The target was pantoate kinase from Thermoproteaceae.

Target sequence: MSRRLFIPHHVTGFWVPVYTDNPITTGSLGVGVLVGGAVASYVPGGVWYNDTPLEGGLGVRISSQFPLGYGYAASAVVSIAKAVGELGLSREAFAKAHVEEVSRRTGLGDVLAIYTGGCLVVRVRPGAPGVGEAYSLPCPAVYVVTLDLARVDTGVVLQTRHEALVKAGGEAYRAFMKNPSFQTFLHLAAEFSRRVGFLDERLEALERHRGVLGLFVKKGVAAVFVEREWALDVARIAERLGRVHLEPLRELRVAWI

Starting minibinder sequence: MSEREVAEEVVKKYRNPTEEEVEKALEFIEDLKEAGYIPKNPSDEEVREAVKLLFKLNGEKIK

Predicted complex (target, then binder):
């Protein structure tokens, strides 16, 4: 079988972890954007992400421009690809992927966001698809320039920054829900990244560039949102700081292709 | 060749050749025209270089 699955990546702007005794009800509240994404090809030879073998078993090769471990939800992409290969494209597959992410401490809300689809995904109840709830808001017709700043272990961030995430994330989420919009999201995500300590001082100068609507940092990923006519200029400046990815914001969903 | 055909030719050289990637390339070409980086009626080579630039910026390598 040579079917290919398209899977968006996700970059959270702000979130608050919500832990329960049950991985099905564990998750996060928050807001993020879908970007990319990845293409999974179901062929024998184990599970691969780009040139990296991950495990044996059901064969799936996942191709993506975004690296594992930076903040692009690449672990969620892998978990989804594996689960869909086993169970088909179904809510049950996404729920299994979510449980794997929670159990491995590689993410809390990414699978729900990717399952939901759209562009600006608002998670309003924590949990696996079928239990958690999210919806999508439209994005403006702009580019996002992302930067690979550093690999960052999700489990370490969740443990060492828990109180900051709960406090700053809760405030951002409550403020967002009073006036939900992309502009509000961008403002609150920038403030959240400052408060949690994700912000890289080199990016503050880039934030002031003509055409930039704003930026935030999630773990080792910077996301810079820029008007179309300034996107190339901004990307060229950003690439002096690290590897960049230039993506238009658009509606994205997991789908066979 | 049309712009779409030229863009598709370049996109097919990368590890993720999809219709969505062709559409992103065409959007980028239009944005470069509006910004004045390439003429409004670019040559095939100007189109190829624009698409290659997009993939280079995205960290993609020609297979």
């Amino acid at each position: 079988m040579s079917r290919r699955l398209f899977i968006p990546h996700h970059v959270t702007g702000f979130w608050v972890p919500v832990y329960t005794d049950n991985p099905i009800t564990t998750g996060s509240l928050g807001v993020g954007v879908l970007v990319g994404g990845a293409v999974a090809s179901y062929v024998p030879g184990g599970v691969w992400y780009n040139d990296t073998p991950l495990e044996g078993g059901l064969g799936v090769r996942i191709s993506s421009q975004f690296p594992l471990g930076y903040g692009y939800a690449a672990s969620a992409v892998v978990s989804i690809a594996k689960a869909v290969g086993e169970l088909g494209l179904s809510r049950e597959a996404f729920a299994k992927a979510h449980v794997e992410e929670v159990s491995r401490r590689t993410g809390l809300g990414d699978v729900l966001a990717i399952y939901t689809g759209g562009c600006l995904v608002v998670r309003v109840r924590p949990g696996a698809p079928g239990v958690g709830e999210a919806y999508s808001l439209p994005c403006p017709a702009v580019y996002v320039v992302t930067l690979d700043l550093a690999r960052v272990d999700t489990g370490v961030v969740l443990q060492t920054r828990h109180e900051a995430l709960v406090k700053a994330g809760g405030e951002a989420y409550r403020a967002f829900m009073k006036n939900p919009s992309f502009q509000t999201f961008l403002h609150l995500a920038a403030e959240f990244s400052r408060r949690v300590g994700f912000l890289d001082e080199r990016l503050e100068a880039l934030e002031r560039h003509r055409g930039v609507l704003g930026l935030f940092v999630k773990k080792g990923v910077a996301a810079v949102f820029v008007e179309r006519e300034w996107a190339l200029d901004v990307a060229r400046i950003a690439e002096r700081l690290g590897r960049v990815h230039l993506e238009p914001l658009r509606e994205l969903r997991v789908a066979w292709i | 060749m049309s712009e779409r055909e030229v863009a598709e030719e370049v996109v097919k050289k990368y590890r993720n050749p999809t219709e969505e990637e062709v559409e992103k390339a065409l959007e980028f070409i239009e944005d470069l025209k509006e910004a004045g980086y390439i003429p409004k009626n670019p040559s095939d080579e100007e189109v190829r270089e624009a698409v290659k630039l997009l993939f280079k910026l995205n960290g993609e390598k020609i297979k």

All structures and binding effects here were computed, and would need experiments to confirm them.

## Step 1: Position 31

We began with D to E at binder position 31, which was expected to reduce affinity sharply. From helix 2, the aspartate had nestled against target Y143 and R228, hydrogen-bonding to the tyrosine and forming a salt bridge with the arginine. With glutamate, the binder could not be placed reliably. The charge was unchanged, so the extra length probably spoiled a close fit.

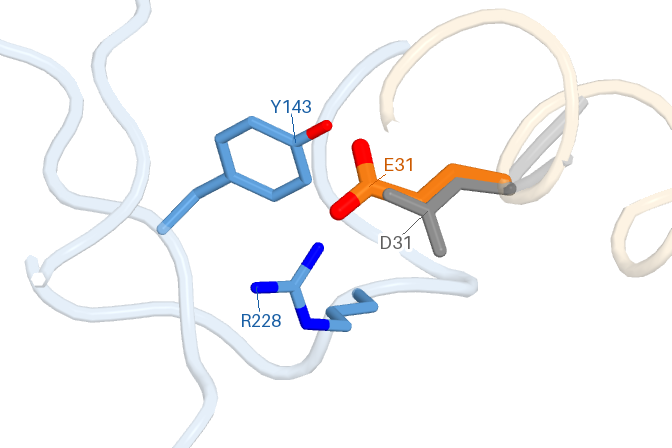
D to E at position 31, overlaid on the earlier pose, with the old side chain gray, the new one orange, and target Y143 and R228 blue. These views use one predicted model apiece and draw its polar contacts as dashes; the discussion ignores those that don't recur across predictions.

## Step 2: Position 57

Next came L to H at position 57, in helix 3, and predicted affinity was far lower. Leucine had rested against target L232, whereas the histidine variant had no dependable binding arrangement. A polar ring was presumably a poor partner for that hydrophobic surface.

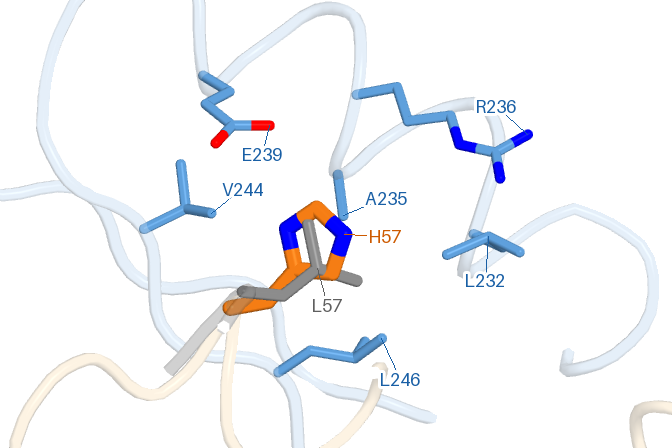
L to H at position 57, with target residues including L232, A235 and L246.

## Step 3: Position 37

Y to K at position 37, in a binder loop, was predicted to strengthen binding greatly. Tyrosine had leaned on target L232 and hydrogen-bonded to target D233. Lysine gave up the packing and formed a salt bridge with D233, suggesting that a complementary charge was worth more here than a ring. This design became the current lead.

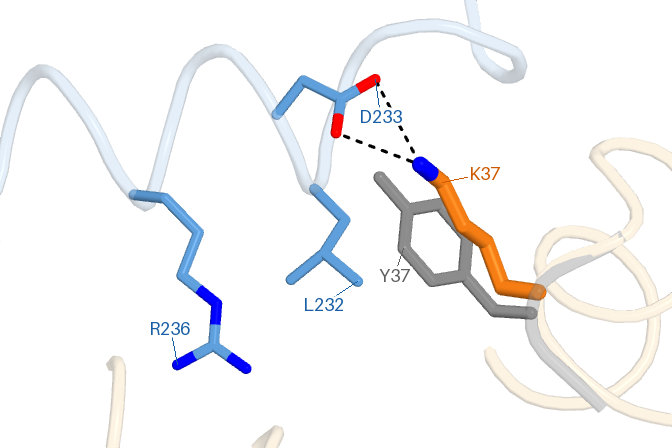
Y to K at position 37, with target L232, D233 and R236.

## Step 4: Position 53

In helix 3, L to Y at position 53 was computed to be unfavorable. Tyrosine kept leucine's contact with target L232 and also reached target R236. So touching more of the target was not enough; perhaps the larger, more polar side chain fitted less comfortably.

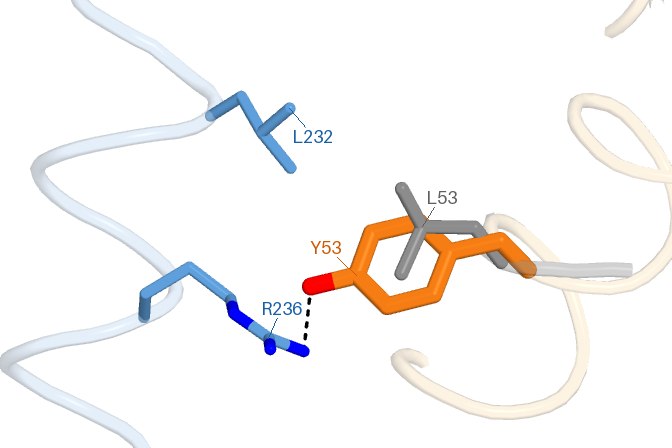
L to Y at position 53, beside target L232 and R236.

## Step 5: Position 31

Back in helix 2, D to W at position 31 was expected to hurt badly. The binder no longer had a trustworthy placement on the target. Tryptophan could not replace aspartate's salt bridge to target R228, next to its hydrogen bond with target Y143. Taken with the glutamate result, this suggested a site suited to a short acid.

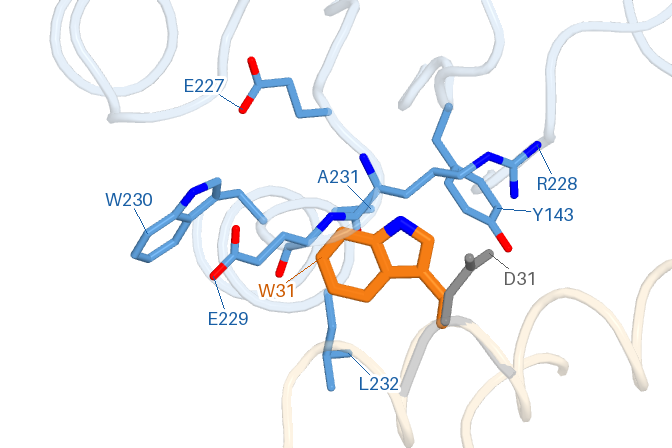
D to W at position 31, overlaid on the earlier pose, with target residues including Y143, R228 and L232.

## Step 6: Position 20

With E to Q at position 20, in helix 2, predicted affinity was higher. In the current lead, glutamate had formed a salt bridge with target R250; glutamine lay against target F6 instead. Elsewhere, binder R15 met target S64, binder N16 hydrogen-bonded to the backbone of target S63, and binder N58 settled against target L246. The benefit may have come from removing the charge and letting the interface adjust. Q20 joined K37 in the current lead.

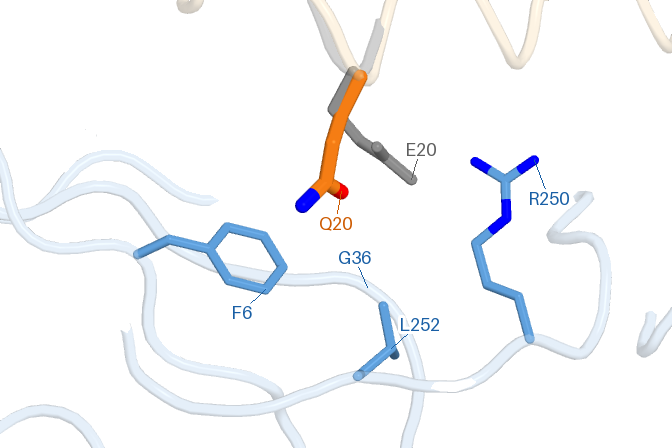
E to Q at position 20, with target F6, G36, R250 and L252.

## Step 7: Position 28

F to Y at position 28, also in helix 2, was predicted to weaken binding substantially. Both rings sat against target L246, but tyrosine's hydroxyl may have been costly to bury. Binder R15 and N16 lost packing against target S63, S64 and V39, and new contacts, including binder T18 with target I257, apparently did not compensate.

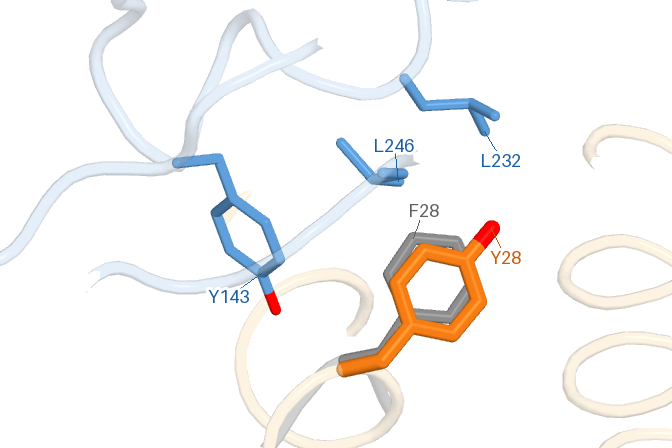
F to Y at position 28, with target Y143, L232 and L246.

## Step 8: Position 16

The loop edit N to Q at position 16 was expected to reduce affinity. Asparagine had touched target V39 and hydrogen-bonded to both the backbone and side chain of target S63. Glutamine only grazed target R4, V39 and S41, and binder K24 lost its hydrogen bond to the backbone of target G36. The longer side chain probably carried the amide out of position.

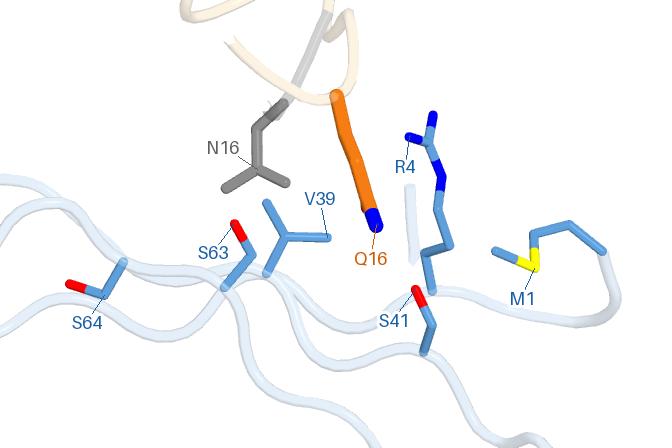
N to Q at position 16, with target residues including R4, V39, S41 and S63.

## Step 9: Position 27

E to F at position 27, in helix 2, was computed to be highly unfavorable. Glutamate had formed salt bridges with target R228 and R250. Phenylalanine preserved the packing against target R228 and P248 and added target Y143, but it could not pair with the arginines' charges, which likely explained the loss.

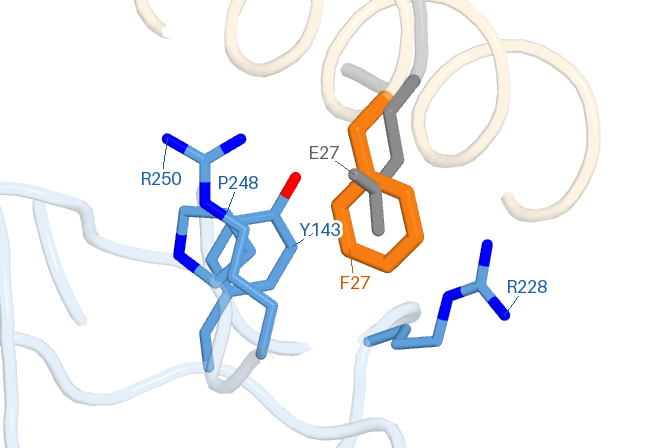
E to F at position 27, with target Y143, R228, P248 and R250.

## Step 10: Position 21

E to Q at position 21, in helix 2, was expected to enhance affinity. Neither residue made lasting contact with the target, so there was no direct explanation. Nearby, binder R15 traded packing against target S63 and S64 for a salt bridge with target D51. Binder N16 gained hydrogen bonds to target R4 while releasing the backbone of target S63. The effect may thus have been indirect. The current lead now carried Q20, Q21 and K37.

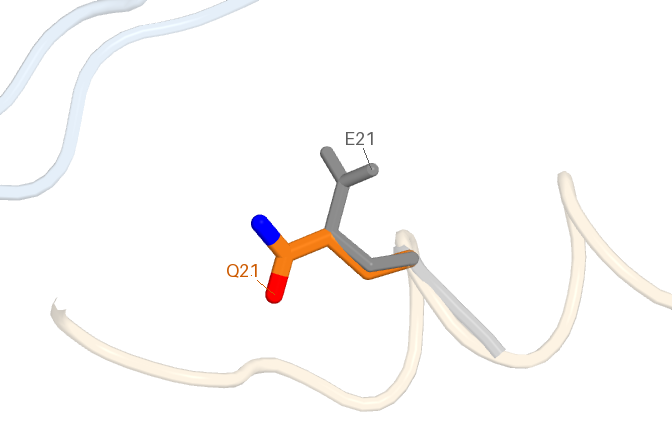
E to Q at position 21, with no target residue near enough to draw.

## Step 11: Position 32

After L to Y at position 32, in helix 2, predicted affinity was much lower. Both side chains pressed against target L232, and the backbone of binder N16 lost its hydrogen bond to target R4. Those contacts hardly explained so large a drop, though tyrosine may have been too bulky or polar.

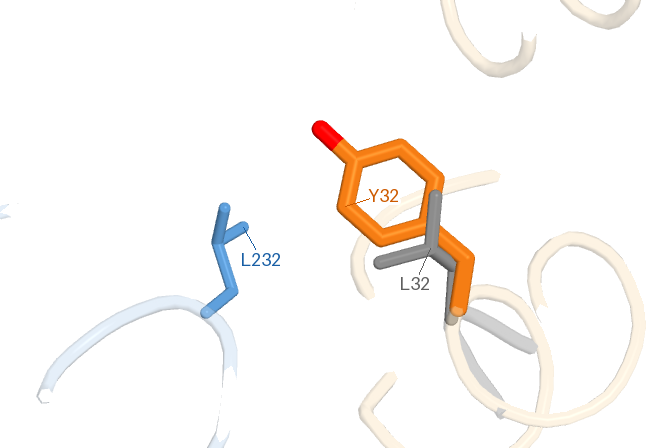
L to Y at position 32, beside target L232.

## Step 12: Position 58

N to I at position 58, in helix 3, was predicted to weaken binding considerably. Contact with target L246 survived, but this position's backbone hydrogen bonds to target Q65 and H245 disappeared, as did the salt bridge from binder K56 to target E239. Isoleucine branches close to the backbone and may have disfavored the shape those bonds needed.

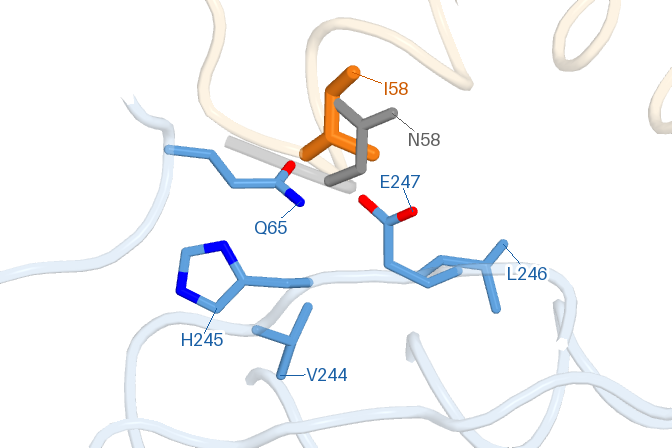
N to I at position 58, with target residues including Q65, H245 and L246.

## Step 13: Position 18

T to W at position 18, in a loop, left predicted affinity about the same. Tryptophan retained threonine's contact with target I257 and extended to target F6, while binder E23 paired with target R250. However, binder N16 lost hydrogen bonds to target R4 and S41, so gains and losses may have cancelled. The edit was not kept.

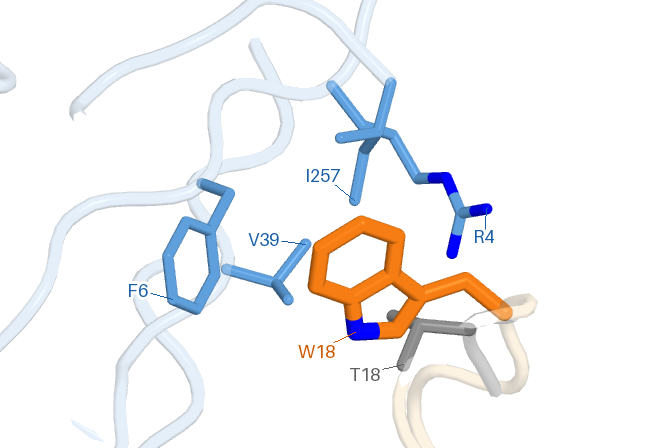
T to W at position 18, with target R4, F6, V39 and I257.

## Step 14: Position 61

In the binder's tail, K to S at position 61 was computed to be roughly neutral. Lysine had sat near the positive charge of target R243, while serine made no persistent contact. Any repulsion had apparently cost little, and the current lead retained lysine.

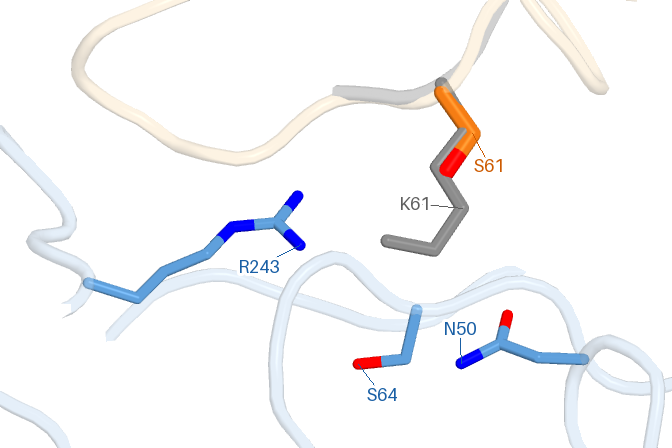
K to S at position 61, with target N50, S64 and R243.

## Step 15: Position 59

G to N at position 59, in the same tail, was expected neither to help nor to hurt. Glycine had only brushed the target, whereas asparagine hydrogen-bonded to target R243 and the backbone of target V244. Meanwhile, the backbones of binder L57 and N58 lost hydrogen bonds to target L246 and Q65, respectively, possibly offsetting the gains. Glycine stayed.

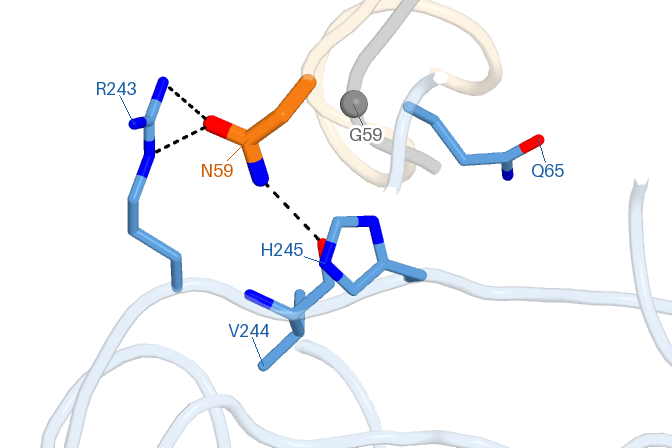
G to N at position 59, with target Q65, R243, V244 and H245.

## Step 16: Position 56

K to R at position 56, in helix 3, made little difference to predicted binding. Arginine maintained the salt bridge with target E239 and avoided lysine's close approach to target R236. Either positive side chain seemed adequate, and the current lead was unchanged.

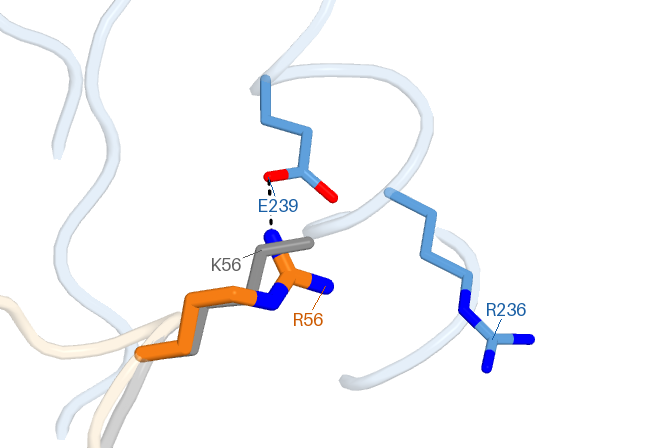
K to R at position 56, with target R236 and E239.

## Step 17: Position 20

With Q to T at position 20, predicted affinity was essentially level, and the edit was set aside. Threonine lost glutamine's contact with target F6 and merely skimmed target R250, whose salt bridge passed from binder E27 to binder E23. Since both neutral residues did similarly, shedding the original negative charge probably mattered more than touching F6.

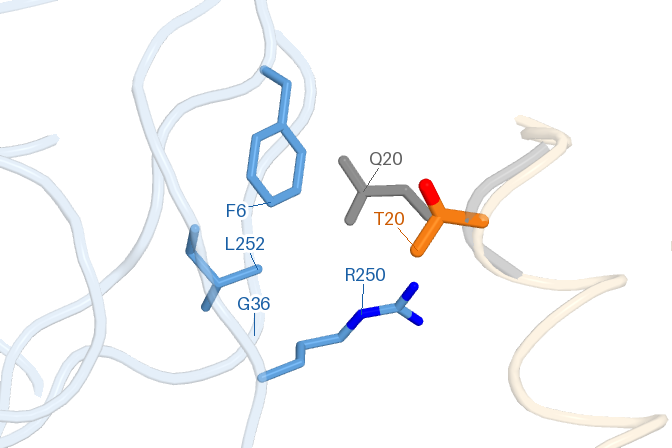
Q to T at position 20, with target F6, G36, R250 and L252.

## The resulting design

The best design combined Y to K at position 37 with E to Q at positions 20 and 21. Its predicted affinity was far higher than the starting design's, and its interface was modelled with confidence.

Final sequence: MSEREVAEEVVKKYRNPTEQQVEKALEFIEDLKEAGKIPKNPSDEEVREAVKLLFKLNGEKIK

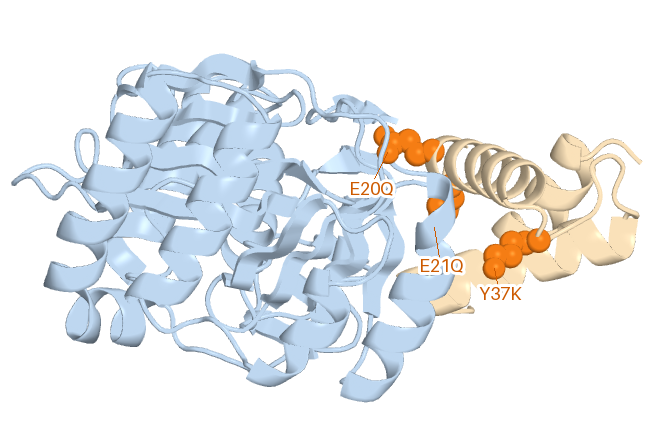
The final complex, with the target pale blue, the binder pale orange, and side chains changed from the start as orange spheres.

So what did this target want from a binder? The predictions favored hydrophobic side chains at binder F28, L32, L53 and L57, facing the surface around target L232 and L246. Around these, they favored matched charges: a short acid at 31 for target Y143 and R228, an acid at 27 for target R228 and R250, and lysine at 37 for target D233. Lysine or arginine served at 56, opposite target E239.

They also favored asparagine at binder positions 16 and 58, with their side-chain or backbone hydrogen bonds, and neutral polar residues over glutamate at 20 and 21. Extra contacts at 18 and 59 brought no clear predicted gain. The edits to avoid, by these estimates, put polar rings into the hydrophobic patch, enlarged the side chain at 16 or 31, replaced the acid at 27 with a ring, or placed isoleucine at 58.